# Substitutions in a nanobody modelled against a Clostridium nitroreductase

The target was a Clostridium nitroreductase, possibly a single domain of it: MAKEEYKRMKDKVEVVLKNYPYYLIALENPEKIEDDYKRIVNAINYVYERLDTTSKRIVDMLYYRDDWEARDIQKELMIDKNKFYDKKKKALDKFIIVLDNIC

The starting binder was a nanobody (VHH): QVQLVETGGGLVQAGGSLRLSCATSGFTLSNTLTGWYRQAPGKERELVASIFYNKGINYADSVKGRFTISRDNAKNTISLEMNSLKPDDTAVYYCNIIRLFSGFERNWGQGTQVTVSS

In silico complex, binder last:
């Protein structure tokens, strides 16, 4: 995978992850049911439920709870910089694999 | 085990106010997307307002500036303050809670009737 293509996919996936709550709202509106949103939500749920506890907390703090900087997350979870970015990358790689076929 | 109870509906004159409350039990509200929906006779259920954690408040265009959603995590309640009520706001109002990452299971309450007379 080319380095530029990977970064583009990673950036796209991060936008999709940030929008996950809005996809859930859209799916509650029977007049605006979009097949892509249901597939995206299913893919996100599938990956998330298979993450370890620390990786779930990283994903929660990065994308679904405001006011968390990477340094503050590292302090709260009592993990160093290398472990934080390794777990973040591994989690994102799993989301990229599942979401690539949809997005 | 999860229960939602809407209260605070009733009959009110146009221009009046009501405050709806949704009491929740069987879980905590953290990491939930919560909202109020309404259904008028013969119409589809529509989103009125939603709130996610500390931010991510969303309102239907028809209620912006008149309705305010809030949640109190300590009391496990979600509230909808409705001001400047119009006859078109007449509907059964439902609260809804979605837990993130728990699939498509939805938790609906029984609803509370709001009737706005002209």
């Amino acid at each position: 995978m080319a380095k530029e293509e990977y970064k583009r996919m990673k950036d796209k996936v991060e936008v999709v992850l940030k929008n996950y709550p809005y996809y859930l709202i859209a799916l509650e509106n029977p007049e605006k049911i979009e097949d892509d949103y249901k597939r995206i939500v299913n893919a996100i749920n599938y990956v998330y439920e298979r993450l370890d506890t620390t990786s779930k907390r990283i994903v929660d703090m990065l994308y679904y709870r405001d006011d968390w900087e990477a340094r503050d997350i590292q302090k709260e979870l009592m993990i160093d910089k290398n472990k934080f970015y390794d777990k973040k990358k591994k989690a994102l790689d799993k989301f990229i694999i599942v979401l690539d076929n949809i997005c | 085990q999860v229960q939602l109870v809407e209260t605070g509906g009733g009959l009110v004159q146009a221009g009046g106010s009501l405050r709806l409350s949704c009491a929740t039990s069987g879980f905590t509200l953290s990491n939930t997307l919560t909202g109020w929906y309404r259904q008028a006779p013969g119409k589809e259920r529509e989103l009125v307002a939603s709130i996610f954690y500390n931010k991510g408040i969303n309102y239907a265009d028809s209620v912006k500036g008149r309705f305010t959603i809030s949640r109190d995590n300590a009391k496990n309640t979600i509230s909808l303050e409705m001001n400047s009520l119009k006859p078109d706001d007449t509907a059964v109002y439902y609260c809804n809670i979605i837990r993130l990452f728990s699939g498509f299971e939805r938790n609906w309450g029984q609803g509370t009737q709001v009737t706005v007379s002209s």

The site was mostly helical. It offered nonpolar and aromatic surface at target Y20, P21, Y22, L24, I25, I44, Y48 and Y64, polar groups at E28, N45, E49 and D60, and a charged loop of R65, D66 and D67. Residues are numbered sequentially along each chain, without an antibody numbering scheme.

All structures and binding changes here came from computational prediction, and none was measured. Each mutant was made from, and compared with, the best design so far, called the incumbent.

## L33Y and F101I

With L33Y in CDR1 and F101I in CDR3, computed binding fell sharply. Binder L33 had rested against target I25. Binder F101 had lain among target Y20, I44, Y48 and Y64, its backbone hydrogen-bonded to Y20. The mutant could not be placed reliably. Branched isoleucine may have suited these aromatic neighbours poorly, or tyrosine may have crowded I25.

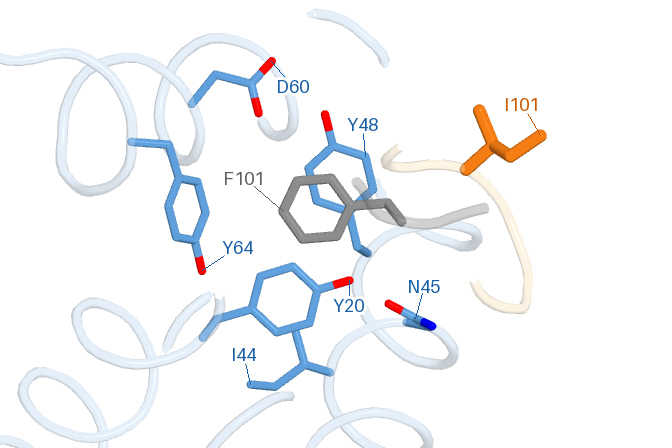
F101I overlaid on the earlier pose near target Y20, I44, Y48 and Y64, with the old side chain gray, the new one orange and target residues blue. The close-ups each come from a single predicted structure, whose polar contacts are dashed; the text goes by what most predictions agree on, which may be fewer bonds.

## I98V and F101Y

The CDR3 pair I98V and F101Y was expected to give a much weaker binder. Valine shortened a side chain that had touched target E28, while tyrosine added a hydroxyl to the ring at 101. No dependable pose emerged. The hydroxyl may have lacked room, although the valine could also have been responsible.

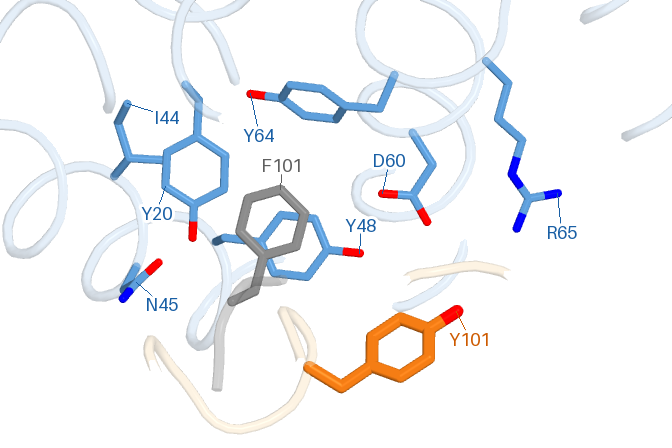
F101Y overlaid on the earlier pose near target Y20, I44, Y48 and Y64.

## Y53S and F101H

Computed binding went up with Y53S in CDR2 and F101H in CDR3, and this mutant became the incumbent. Binder Y53 had lacked a lasting contact, whereas serine hydrogen-bonded to target D66. The backbones of binder N54 and K55 also bonded to D66, and binder F52 gained contact with target Y22.

H101 lost the contact with target I44 but kept the backbone bond to Y20 and the packing against Y20, Y48 and Y64. It added hydrogen bonds to N45 and Y64, as a ring with polar nitrogens can. Either substitution, or both, could have supplied the gain.

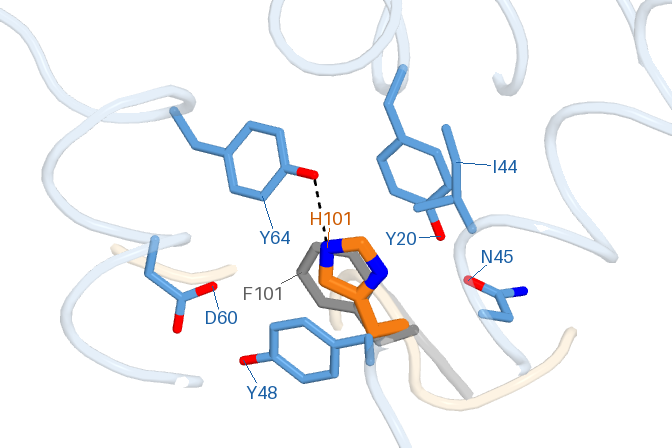
F101H beside target Y20, N45, Y48 and Y64.

## F52H

F52H, in CDR2, produced a steep drop in computed binding. Phenylalanine had lain against target P21 and Y22, and with histidine the complex could not be modelled with confidence. A smaller, more polar ring was probably a poor partner for this largely nonpolar patch.

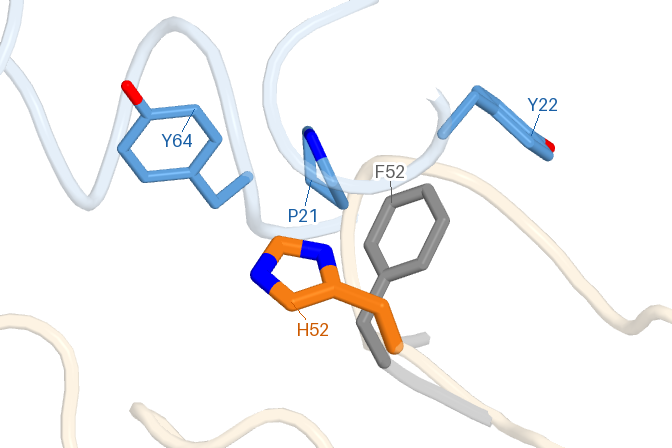
F52H overlaid on the earlier pose near target P21, Y22 and Y64.

## H101V and G103L

A mutant carrying H101V and G103L, both in CDR3, was expected to bind far more weakly. Its position on the target was left uncertain. Valine offered neither the ring nor the side-chain hydrogen bonds of H101. Binder G103 had only grazed target N45, but leucine there could have crowded the site or restricted the loop.

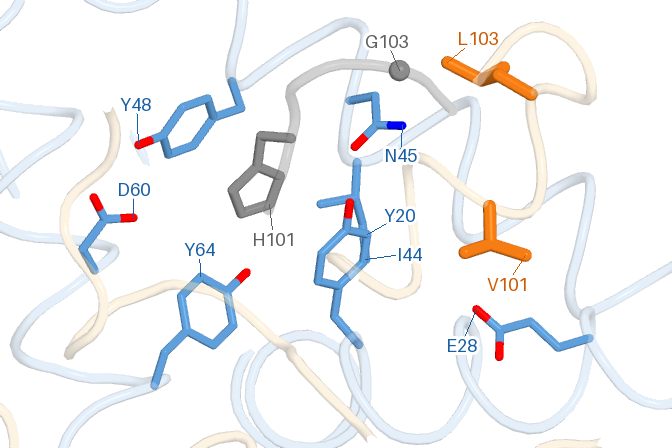
H101V and G103L overlaid on the earlier pose near target Y20, N45, Y48 and Y64.

## S53F and L100M

Computed binding went down heavily when S53F in CDR2 was combined with L100M in CDR3. Phenylalanine removed the hydroxyl that had bonded to target D66, and flexible methionine replaced a leucine seated against target Y20 and Y64. Without a reliable pose, neither could be singled out.

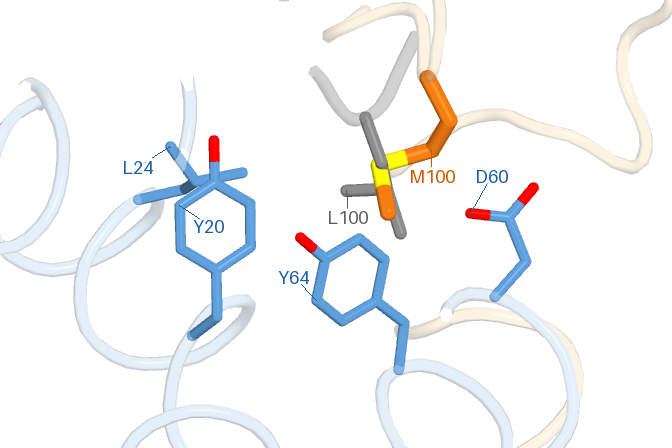
L100M near target Y20, L24 and Y64.

## H101A

H101A alone gave a mutant expected to be a weaker binder. The CDR3 alanine kept none of the histidine's contacts and touched target E49 instead, as the nanobody shifted. Binder N31 left target R65 for Y48 and E49, binder L33 moved from I25 to E28, and binder F52 lost Y22. Such widespread movement suggested that the ring at 101 helped to anchor the whole pose.

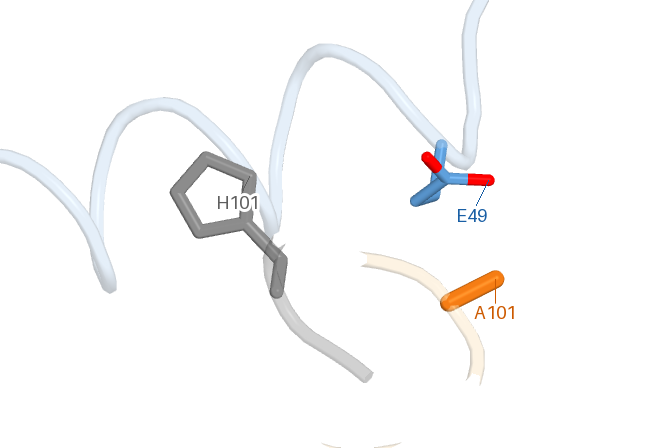
H101A near target E49, with the old binder overlaid on the new pose.

## S30P and G56L

S30P in CDR1 with G56L in CDR2 lowered computed binding. Proline, like serine, only brushed target R65. Leucine reached target P21, Y22 and I25, where glycine had merely skimmed Y22, and binder N31 gained a hydrogen bond to target D60. However, binder F52 lost Y22, and binder S53 and N54 lost their bonds to D66. The new contacts apparently failed to repay the disturbance to CDR2.

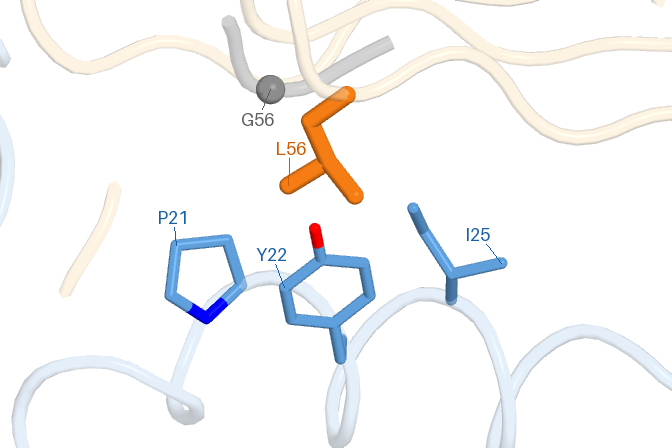
G56L beside target P21, Y22 and I25.

## L100I and H101N

The adjacent CDR3 substitutions L100I and H101N were expected to make a far weaker binder. No trustworthy pose was found. Isoleucine moved the branch point of the side chain that had met target Y20 and Y64. Asparagine could still form hydrogen bonds but had no ring to lay against the target's tyrosines, so either change of shape may have mattered.

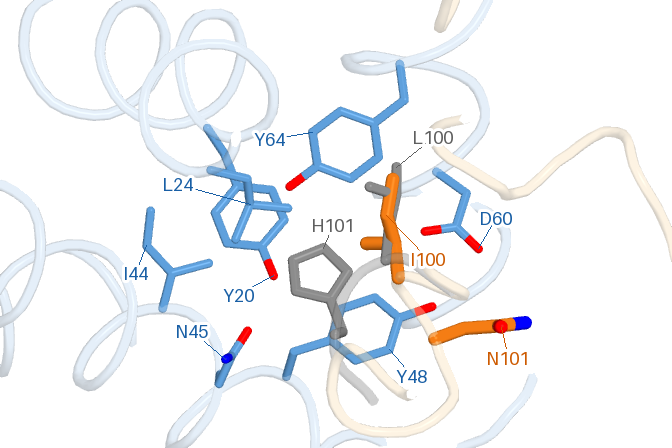
L100I and H101N overlaid on the earlier pose near target Y20, N45, Y48 and Y64.

## N54Y

With N54Y in CDR2, computed binding declined. Tyrosine formed a hydrogen bond to target D67, but the backbone bond from position 54 to D66 disappeared. That bond may have been the more valuable, since it held the loop's main chain against the target.

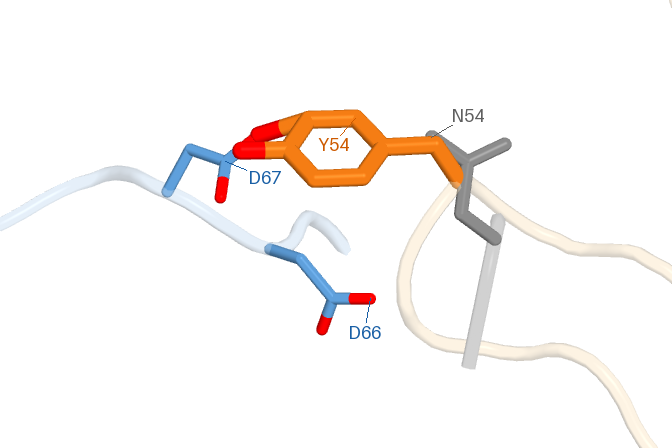
N54Y beside target D66 and D67.

## N54K and I98R

N54K in CDR2 and I98R in CDR3 yielded a mutant expected to be a stronger binder, and both were carried forward. Lysine preserved the backbone bond to target D66. Arginine formed a salt bridge with target E28, against which isoleucine had simply rested. Both placed positive charge near acidic residues, a plausible source of the gain, though their shares were not separated.

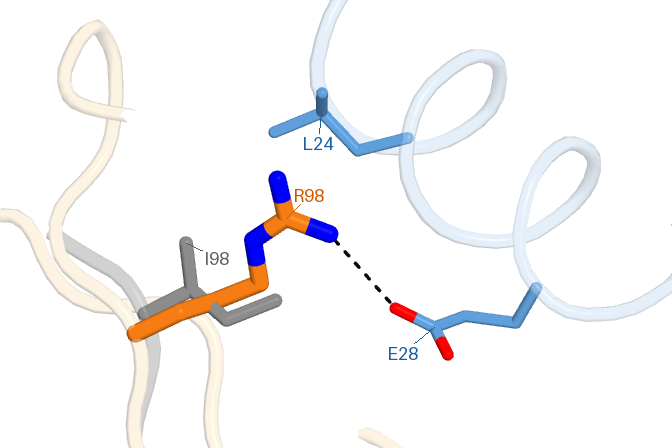
I98R beside target L24 and E28.

## N58F

Computed binding rose with N58F in CDR2, making this mutant the incumbent. Both the old and new side chains touched target I25. The partner was therefore unchanged, but a broad nonpolar ring probably covered that isoleucine better than a polar amide had.

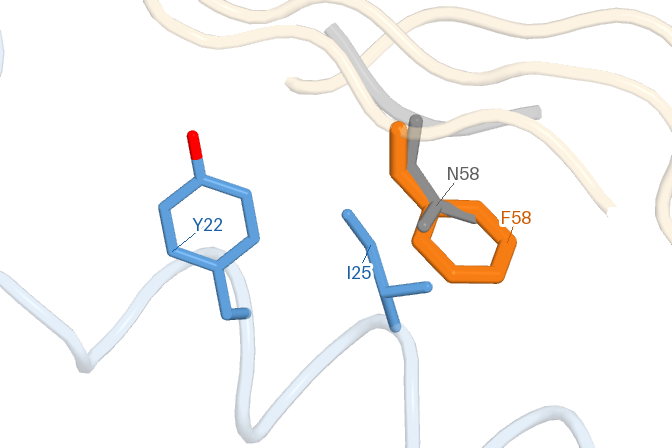
N58F beside target Y22 and I25.

## S53G and R106K

Pairing S53G in CDR2 with R106K in CDR3 brought computed binding down sharply. Glycine gave up the hydrogen bond to target D66, and lysine failed to keep arginine's salt bridge with target E28. Binder K55 also lost its packing against D66 and its salt bridge with D67, while binder F52 traded Y22 for Y64. Equal charge did not make lysine a substitute here, perhaps because of its shorter reach, although the glycine may have done much of the damage.

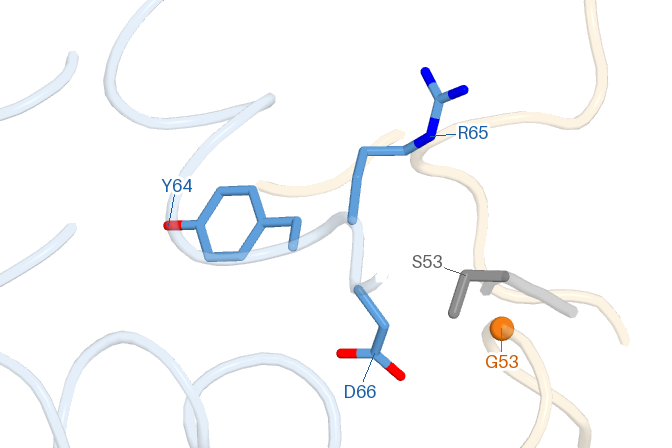
S53G near target Y64, R65 and D66.

## F52Y

The F52Y mutant was expected to be a weaker binder. The CDR2 ring stayed on target P21 but exchanged Y22 for Y64. Binder R106 gained packing against target E28, while binder H101 lost hydrogen bonds to Y20 and N45. Together with F52H, this suggested that position 52 needed a ring without polar groups.

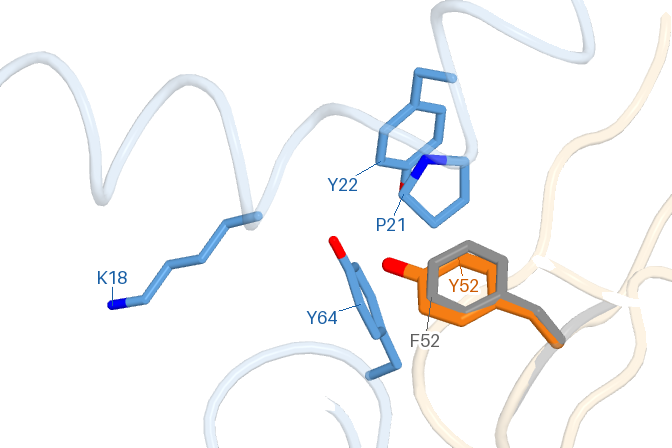
F52Y near target P21, Y22 and Y64.

## T34G and I57L

T34G in CDR1 and I57L in CDR2 raised computed binding, and both entered the incumbent. Position 34 had no persistent target contact before or after, and position 57 remained at the fringe of target Y22. The contacts did not explain this gain.

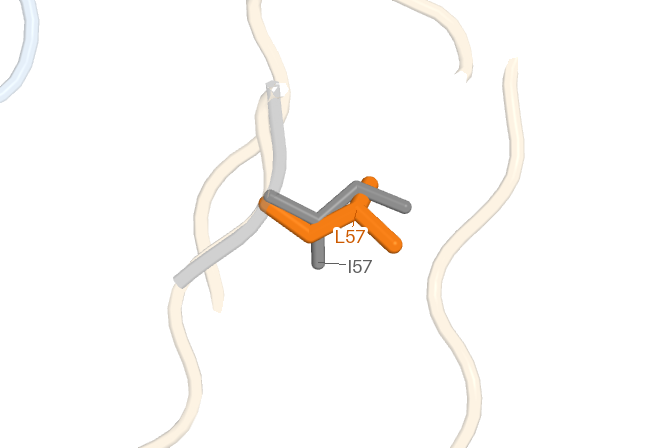
I57L, with no target residue close enough to be drawn.

## R98L

R98L in CDR3 was expected to give a much weaker binder. By then, the incumbent's R98 only brushed target L24 and E28. Leucine packed against L24, and binder L57 and F104 gained target I25 and L27, respectively. Yet binder S53 and K54 lost their bonds to D66, and binder F52 switched from Y22 to Y64. Arginine may have supported the overall pose through its charge, even without close contact.

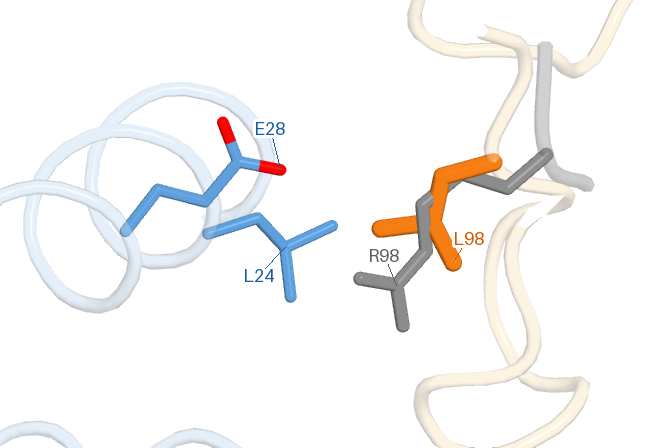
R98L beside target L24 and E28.

## The final design

The best design carried T34G, Y53S, N54K, I57L, N58F, I98R and F101H: QVQLVETGGGLVQAGGSLRLSCATSGFTLSNTLGGWYRQAPGKERELVASIFSKKGLFYADSVKGRFTISRDNAKNTISLEMNSLKPDDTAVYYCNIRRLHSGFERNWGQGTQVTVSS

It was expected to be a much stronger binder than the starting nanobody, and its interface was modelled with confidence.

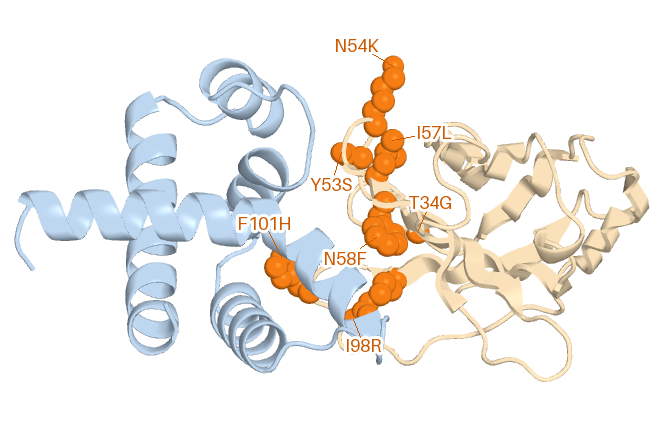
The whole final complex, with the target pale blue, the binder pale orange and side chains that differ from the start as orange spheres.

## What the target wanted from a binder

The predictions favored a compact ring at binder position 101, among target Y20, Y48 and Y64. Histidine there also hydrogen-bonded to Y20, N45 and Y64, with binder L100 packed alongside. Nonpolar side chains suited the neighbouring patch: binder F52 on target P21 and Y22, F58 on I25, and L33 on L24 and I25.

The acidic residues were best met by hydrogen-bond donors and positive charge. Binder S53 and the backbones of K54 and K55 held target D66, K55 paired with D67, and N31 bonded to D60 and R65. Target E28 engaged binder R106 and framework Y37, with R98 nearby.

The predictions disfavored alanine at 101, polar rings at 52, tyrosine at 54 and leucine at 98. Other replacements for H101, and changes at 100 or 106, also fared poorly, though only in paired substitutions. New contacts elsewhere did not make up for losing CDR2's hydrogen bonds to target D66.